# Nanobody substitutions against a bacterial putative pterin-4-alpha-carbinolamine dehydratase

Target sequence: MSKLSERMSKPQPAGTPPLAQAKIDEYLKQVPGWEHRDGAIRKTYSFKNYYETVAFVNMVAWIAHREDHHPEMLMGYNKCQVAWNTHSVGGISMNDFICAAKIESLCLI

Starting nanobody, numbered sequentially rather than by an antibody scheme: EVQLVESGGGLVQPGRSLTLSCAASGSTSSNYIEGWYRQAPGKQRELVAAILGDLKMAADSVKGRFTISRDNAKNSIYLQMNSLRPEDTALYYCARVDVYDLSLEYWGQGTQVTVSS

Computed backbone of the complex, before any changes:
Amino acid sequence: MSKLSERMSKPQPAGTPPLAQAKIDEYLKQVPGWEHRDGAIRKTYSFKNYYETVAFVNMVAWIAHREDHHPEMLMGYNKCQVAWNTHSVGGISMNDFICAAKIESLCLI
Amino acid sequence: EVQLVESGGGLVQPGRSLTLSCAASGSTSSNYIEGWYRQAPGKQRELVAAILGDLKMAADSVKGRFTISRDNAKNSIYLQMNSLRPEDTALYYCARVDVYDLSLEYWGQGTQVTVSS
């Protein structure tokens, strides 16, 4: 099975159900530090200062634009929580994990 | 209109280095995320490295080997590629996107990097 970060998000056909919990638990193993909580998969990232945090938010926005799949983000001075879910399926879809994996494939340098 | 022109690609042996350059024409005062993507045969285009202000990010697969940099005076970004491996073989694109309007996304034509013994 190819790495999640190498896959592309796809529109979900009408009537597509959300991932079952067993699948969510399986895919969480592929995105270390992400958790399934409050209807989304979530991770909080920490930064040196506000300017790095804003830059990270913009980089996630670029990933979201490319994938045509968008997260909720809660940013503060030096932290940003990124949360993915898929309203059209009423829960978590493969696209949520693909997007999380794309963020995880990047590291600060 | 912004035009991006890549250069510096080529055929190199494993373990060697290349520097890719991307020159942009047009205004130099915009807030852009700038970066390098690559696409290997049969794979999706993937982000290799990106820069915005002081923040630099790179794919795990190239960390420690590839470095992105920007020369504001020349309106250019660079990708220094060290310790090249056959799996780095791909068409490399530079790109930039306006942070205020993500629909304003610009791509170069791509420059081929081939790492082969």

All structures and changes in binding described here are computed predictions, not measurements.

## Design 1: p.Ser103Asp

With p.Ser103Asp in CDR3, predicted binding is essentially unchanged. The binder's Ser103 only grazes target His65, whereas aspartate forms a hydrogen bond with it. The cost of stripping water from a carboxylate may offset that bond. The starting nanobody remains the running best.

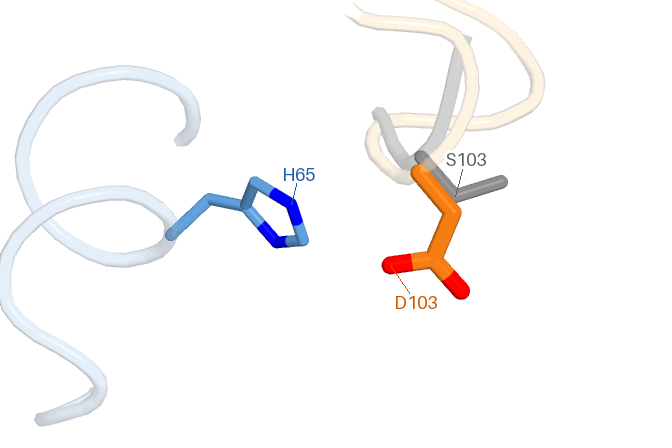
Substitution p.Ser103Asp beside target His65, with the old side chain gray, the new one orange and target residues blue. In every panel, a dashed line is a polar contact in that particular model; the text goes by what most predictions agree on, which may be fewer bonds.

## Design 2: p.Ala50Phe/p.Ala59Asn/p.Val97Trp

The combination p.Ala50Phe/p.Ala59Asn/p.Val97Trp ranks lower and is dropped. In CDR2, Phe50 meets target Met59 just as alanine does, and position 59 stays at the fringe of target Ser105 and Leu106. In CDR3, Trp97 reaches beyond target Trp62 to Ala61 and His65.

Meanwhile, binder Leu55, Ala95 and Leu102 lose contact with target Met59, Trp62 and Ala61, respectively. The large rings may displace their neighbors, though no single substitution can be blamed.

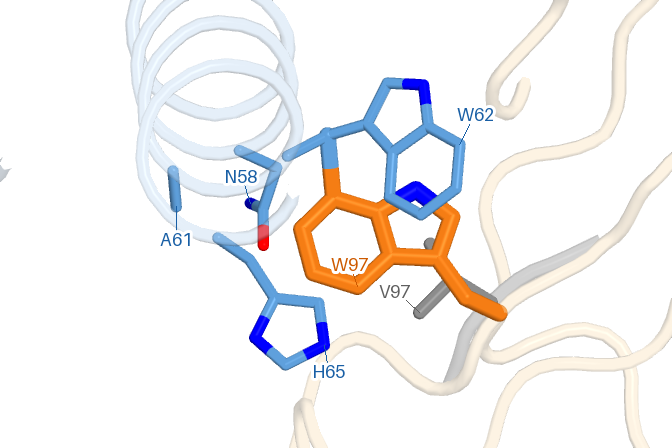
Substitution p.Val97Trp with target Asn58, Ala61, Trp62 and His65.

## Design 3: p.Leu52Lys

The CDR2 substitution p.Leu52Lys is predicted to be harmless, but brings no gain and is not kept. Leu52 rests against Ala55 and Asn58 on a target helix, and lysine retains only the Ala55 contact. Its long hydrocarbon stem can probably stand in for much of the leucine.

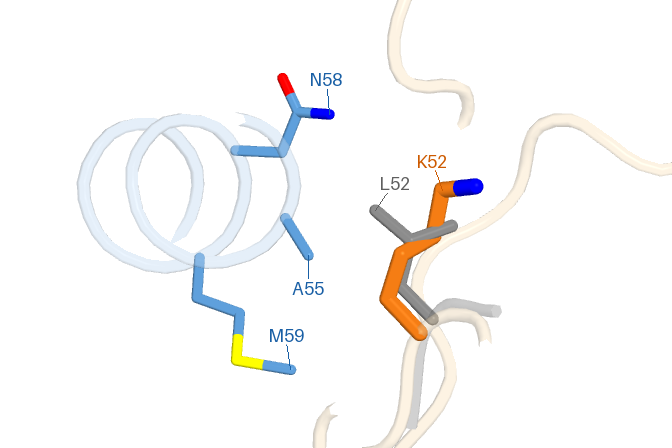
Substitution p.Leu52Lys with target Ala55, Asn58 and Met59.

## Design 4: p.Ala58Leu/p.Val97Tyr/p.Val99Gln

The calculation disfavors p.Ala58Leu/p.Val97Tyr/p.Val99Gln, so the running best stands. Leu58 in CDR2 repeats alanine's interactions: a backbone hydrogen bond with target Cys107 and contact with Ile109. In CDR3, Tyr97 extends from target Trp62 to Ala61 and His65, while Gln99 replaces packing against target Asn58 with a hydrogen bond.

Binder Asp60 gains packing against target Ser105, but binder Met57 parts from Cys107. As in design 2, an aromatic residue at 97 accompanies a setback, although neither design isolates it.

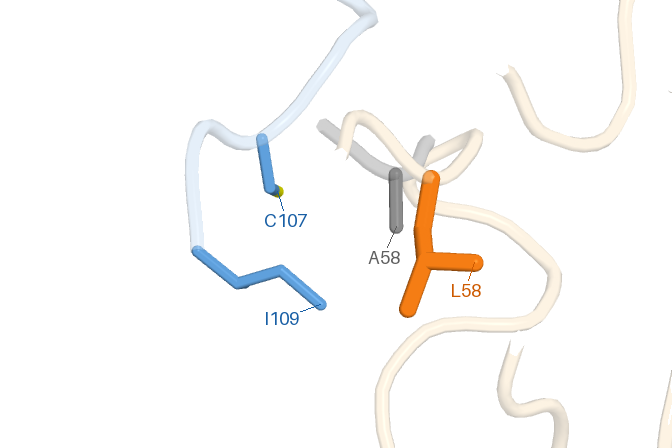
Substitution p.Ala58Leu with target Cys107 and Ile109.

## Design 5: p.Ser103Asn

On its own, p.Ser103Asn ranks level with the running best and is not retained. Like serine, asparagine only brushes target His65. Together with design 1, this suggests that small polar residues are largely interchangeable at this CDR3 position.

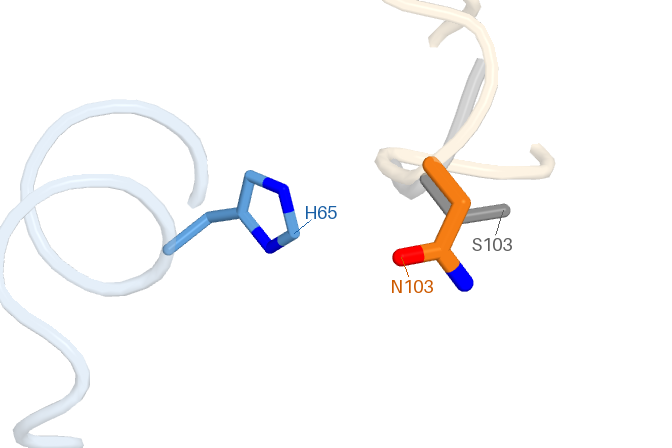
Substitution p.Ser103Asn beside target His65.

## Design 6: p.Glu105Tyr

Predicted binding is about the same after p.Glu105Tyr, which is set aside. Glu105 in CDR3 forms a hydrogen bond with target Trp62 and a salt bridge with Arg66. Tyrosine keeps the hydrogen bond but, being uncharged, gives up the bridge.

Among other adjustments, binder Leu47 and Ala50 settle against Trp62, while binder Ile33 and Leu52 leave target Asn58. Either the new packing compensates or the salt bridge contributes little.

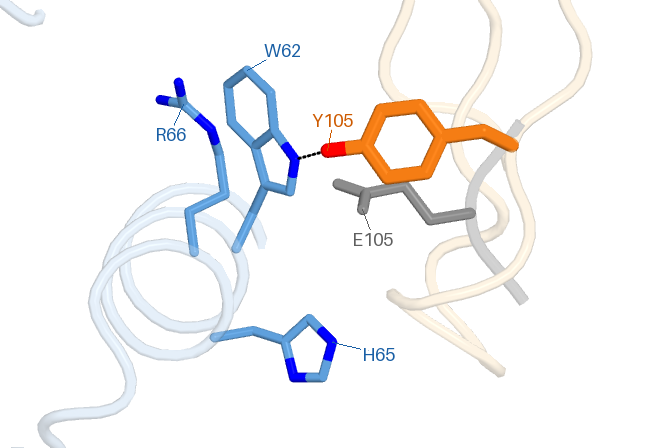
Substitution p.Glu105Tyr with target Trp62, His65 and Arg66.

## Design 7: p.Asp54Val

In CDR2, p.Asp54Val is predicted to boost binding, and this design becomes the running best. Asp54 has no stable partner. Valine lies against target Glu52 and Leu108, and its backbone forms a hydrogen bond with that of Ile109, the target's last residue. Removing a negative charge near Glu52 while adding nonpolar surface plausibly lets the loop approach.

The pose shifts as well. Binder Ile51 reaches Ile109, and binder Leu47 and Ala50 meet target Trp62. Binder Ile33, Tyr37 and Gln44 release target Asn58, Trp62 and Met8, respectively.

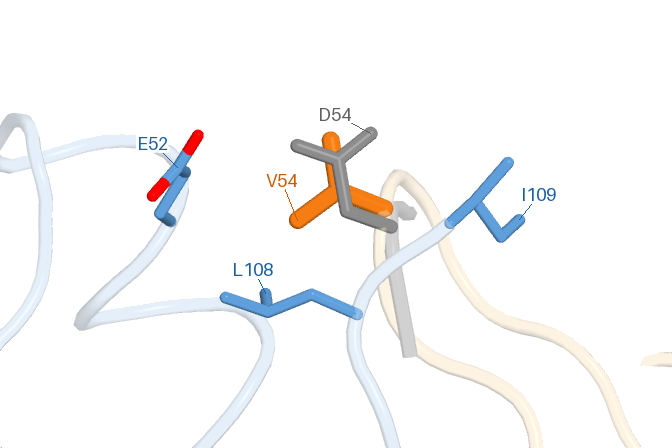
Substitution p.Asp54Val with target Glu52, Leu108 and Ile109, the old binder overlaid on the new pose.

## Design 8: p.Ala50Met/p.Ile51Arg/p.Leu55Ile

Together, the CDR2 substitutions p.Ala50Met/p.Ile51Arg/p.Leu55Ile are predicted to be harmful and are discarded. Met50 adds target Met59 to alanine's contact with Trp62. Arg51, however, loses isoleucine's hold on target Ile109 and merely skims Met59. Binder Leu55 nestles among target Ala55, Phe56, Met59 and Leu108, whereas isoleucine reaches only Glu52 and Ala55.

The pose moves, and binder Val54 separates from Glu52. Lost hydrophobic packing at 51 and 55 is a likely cause, but the individual effects cannot be separated.

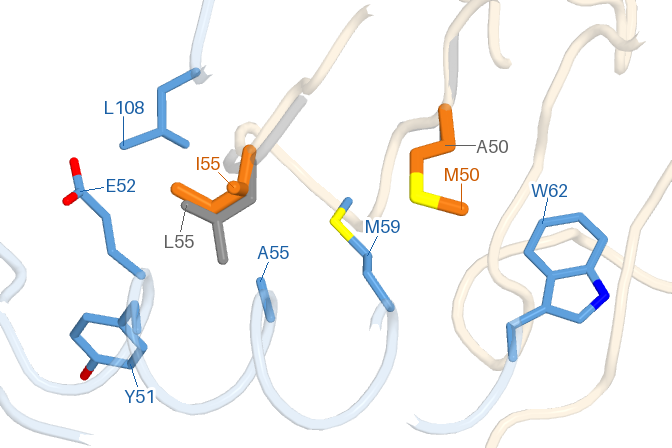
Substitutions p.Leu55Ile/p.Ala50Met with target Tyr51, Glu52, Ala55, Met59, Trp62 and Leu108, the old binder overlaid on the new pose.

## Design 9: p.Leu52Asn/p.Gly53Leu/p.Ser103Asn

The set p.Leu52Asn/p.Gly53Leu/p.Ser103Asn ranks higher, and all three substitutions join Val54 in the running best. Asn52 keeps leucine's contact with target Met59 and trades packing against Ala55 and Asn58 for a hydrogen bond to the Ala55 backbone. Gly53 scarcely meets target Ile109, whereas Leu53 leans on the target's Tyr51. Asn103 now forms a hydrogen bond with target His65.

Nearby, binder Val54 exchanges target Leu108 for Tyr51 and Ala55, and binder Leu55 exchanges Ala55 for Cys107. Since Asn103 alone is neutral in design 5, the CDR2 pair may matter more, though the background differs.

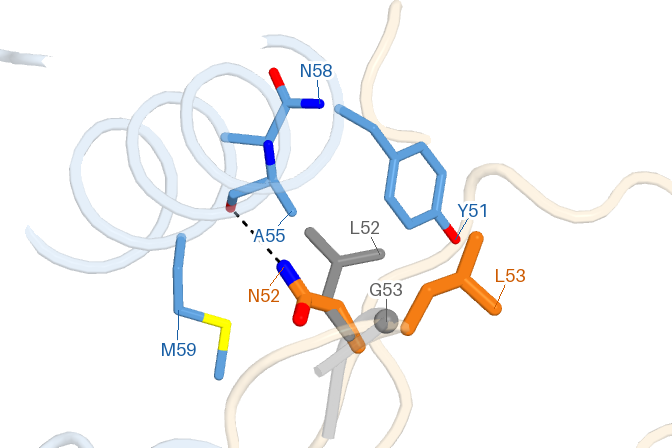
Substitutions p.Leu52Asn/p.Gly53Leu with target Tyr51, Ala55, Asn58 and Met59.

## Design 10: p.Thr28Ile

The calculation favors p.Thr28Ile, and it is carried into the running best. This CDR1 position becomes more hydrophobic, but neither threonine nor isoleucine makes a lasting contact with the target. The contacts do not explain the gain.

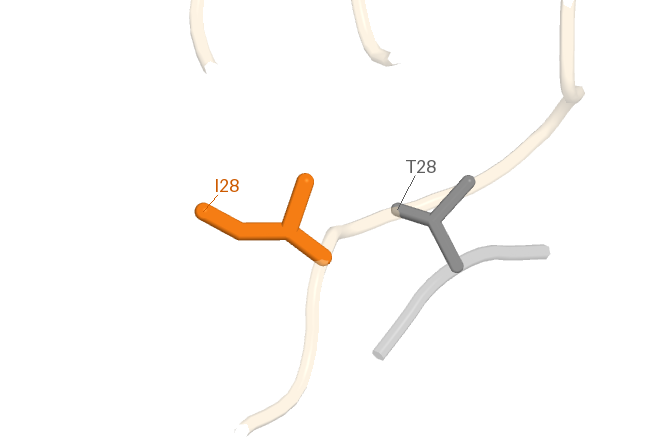
Substitution p.Thr28Ile, the old binder overlaid on the new pose, with no target residue near enough to draw.

## Design 11: p.Ile33Met

Predicted binding is sharply reduced by p.Ile33Met, which is rejected. Ile33 in CDR1 sits against target Met59 and Trp62. Methionine keeps both and adds Asn58, but binder Leu47 loses target Arg66 and binder Leu55 loses Met59. A longer, more flexible chain may disturb the packing that compact isoleucine supports.

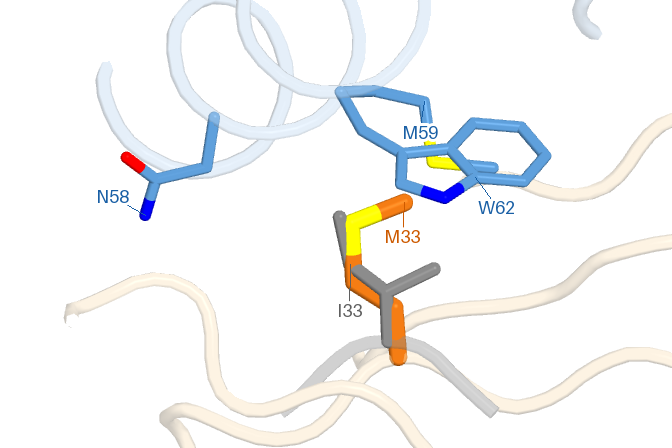
Substitution p.Ile33Met with target Asn58, Met59 and Trp62.

## Design 12: p.Ile33Pro

With p.Ile33Pro, the design ranks far lower than the running best. Proline retains target Trp62 but swaps Met59 for Asn58. The pose shifts, taking binder Leu47 and Ala50 off Trp62 and bringing binder Arg45 near the like charge of target Arg66. Proline restricts the backbone and lacks an amide hydrogen, so it may also distort the local structure. Ile33 stays.

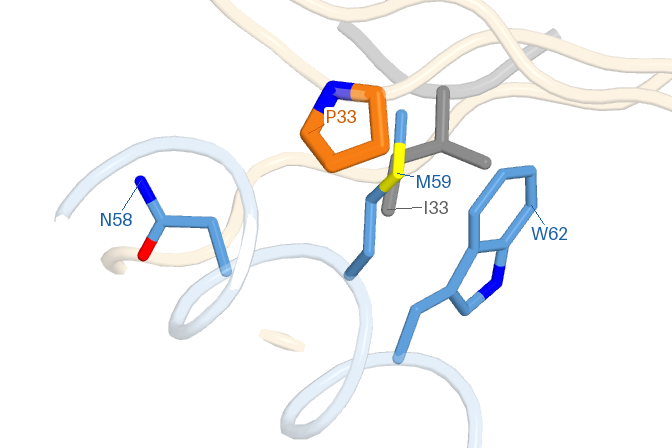
Substitution p.Ile33Pro with target Asn58, Met59 and Trp62.

## Design 13: p.Ile33Trp/p.Val99Leu/p.Asn103His

The combination p.Ile33Trp/p.Val99Leu/p.Asn103His is predicted to diminish binding greatly and is not adopted. Trp33 keeps isoleucine's partners, adds target Ala55 and Asn58, and forms a hydrogen bond with the Ala55 backbone. Leu99 touches Asn58 as valine does, while His103 loses the hydrogen bond to target His65.

In the altered pose, binder Asn52 loses its own bond to Ala55, and binder Leu47 leaves target Trp62 and Arg66. Tryptophan is not tested alone, but designs 11 and 12 also suggest that isoleucine's shape matters more than extra reach.

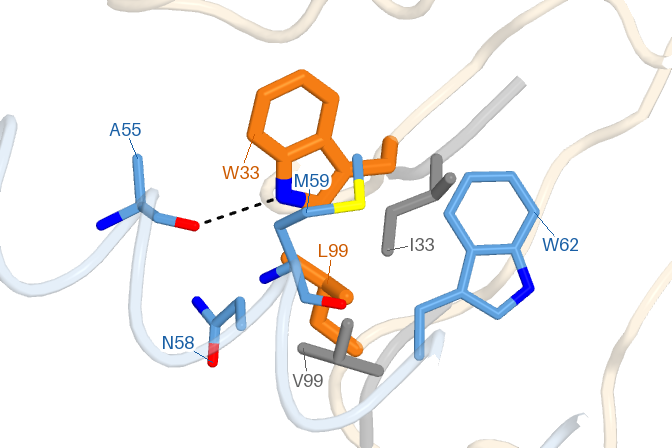
Substitutions p.Ile33Trp/p.Val99Leu with target Ala55, Asn58, Met59 and Trp62.

## Design 14: p.Ser30Ala

In CDR1, p.Ser30Ala is predicted to be harmless, and the running best stays as it is. Serine has only glancing contact with target Tyr51 and Asn58, and alanine only with Asn58. The hydroxyl appears to contribute little at this edge of the interface.

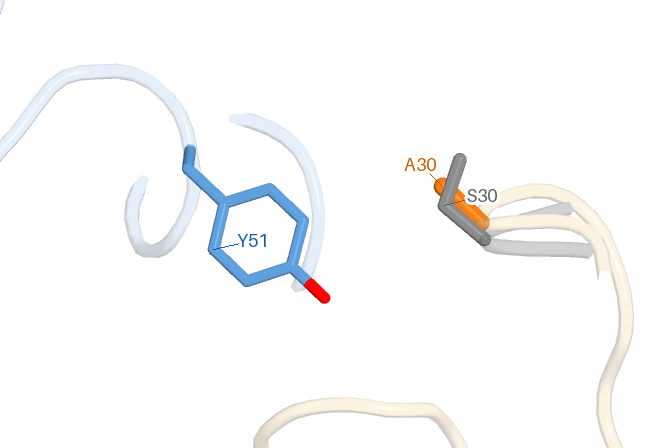
Substitution p.Ser30Ala beside target Tyr51.

## Design 15: p.Val54Thr

The substitution p.Val54Thr is strongly disfavored by the calculation, so valine stays. Threonine preserves the backbone hydrogen bond with target Ile109 and the contacts with Glu52 and Ala55, but loses Tyr51. The two side chains are similar in shape, with a hydroxyl replacing a methyl group. Since aspartate also ranks below valine, this site probably needs nonpolar surface.

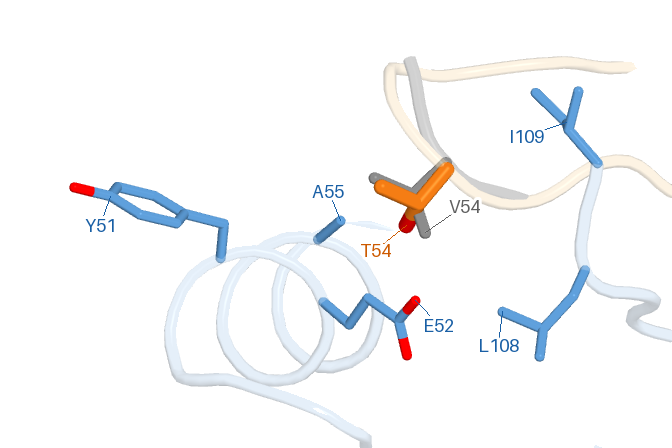
Substitution p.Val54Thr with target Tyr51, Glu52, Ala55, Leu108 and Ile109.

## Design 16: p.Met57Ile

In CDR2, p.Met57Ile is predicted to be very harmful and is not kept. Methionine lies against target Leu106, and isoleucine touches both Leu106 and Ser105, so the contacts alone do not explain the drop. Branching close to the backbone may fit poorly where flexible methionine can adapt.

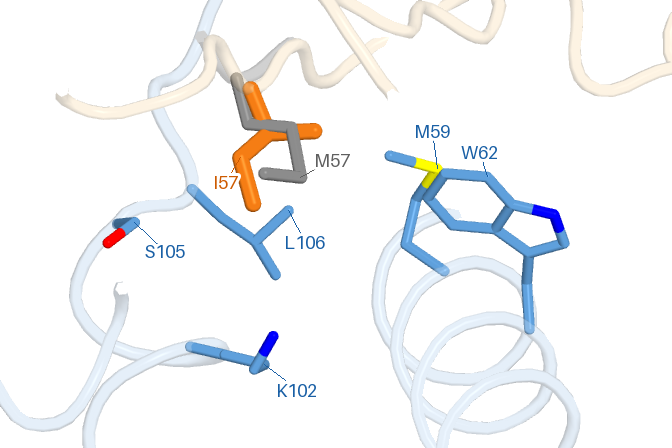
Substitution p.Met57Ile with target Met59, Trp62, Lys102, Ser105 and Leu106.

## The overall best design

Design 10 is the overall best, carrying p.Thr28Ile/p.Leu52Asn/p.Gly53Leu/p.Asp54Val/p.Ser103Asn. It ranks far higher than the starting nanobody, and its interface is predicted with confidence.

Final sequence: EVQLVESGGGLVQPGRSLTLSCAASGSISSNYIEGWYRQAPGKQRELVAAINLVLKMAADSVKGRFTISRDNAKNSIYLQMNSLRPEDTALYYCARVDVYDLNLEYWGQGTQVTVSS

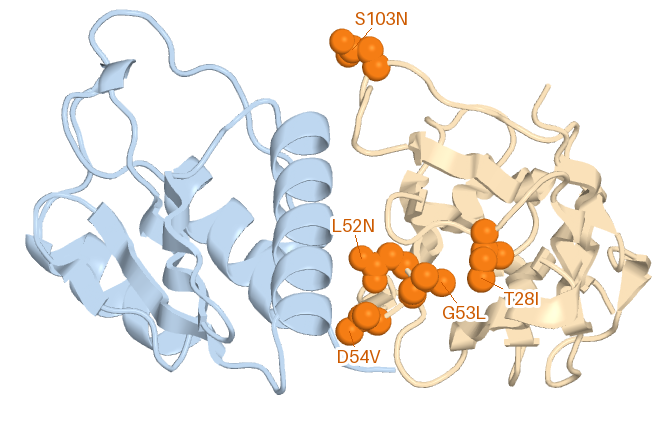
The final complex, with the target pale blue, the binder pale orange and side chains that differ from the start as orange spheres.

## What this target wants from a binder

The predictions favor closely fitted nonpolar side chains against the target's helical surface. Binder Ile33 covers target Met59 and Trp62, supported at Trp62 by binder Leu47, Ala50 and Leu102. Binder Val54 supplies a small hydrophobic surface against target Tyr51, Glu52 and Ala55.

CDR2 also holds the target's C-terminal tail, from Leu106 to Ile109, through hydrophobic Ile51, Leu55 and Met57 and backbone hydrogen bonds from Val54 and Lys56. Asparagines at binder positions 52 and 103 add hydrogen bonds, though they are favored only as a set with Leu53. Ile28 is favored without an evident contact.

The predictions argue against replacing Ile33, placing a polar residue at 54, or exchanging Met57 for isoleucine. Aromatic residues at 97, bulk at 50, arginine at 51 and isoleucine at 55 are suspect, but appear only in combinations. The substitutions tried alone at 30, 52, 103 and 105 make little difference. Throughout, a larger side chain that gains contacts while its neighbors lose theirs tends to be disfavored.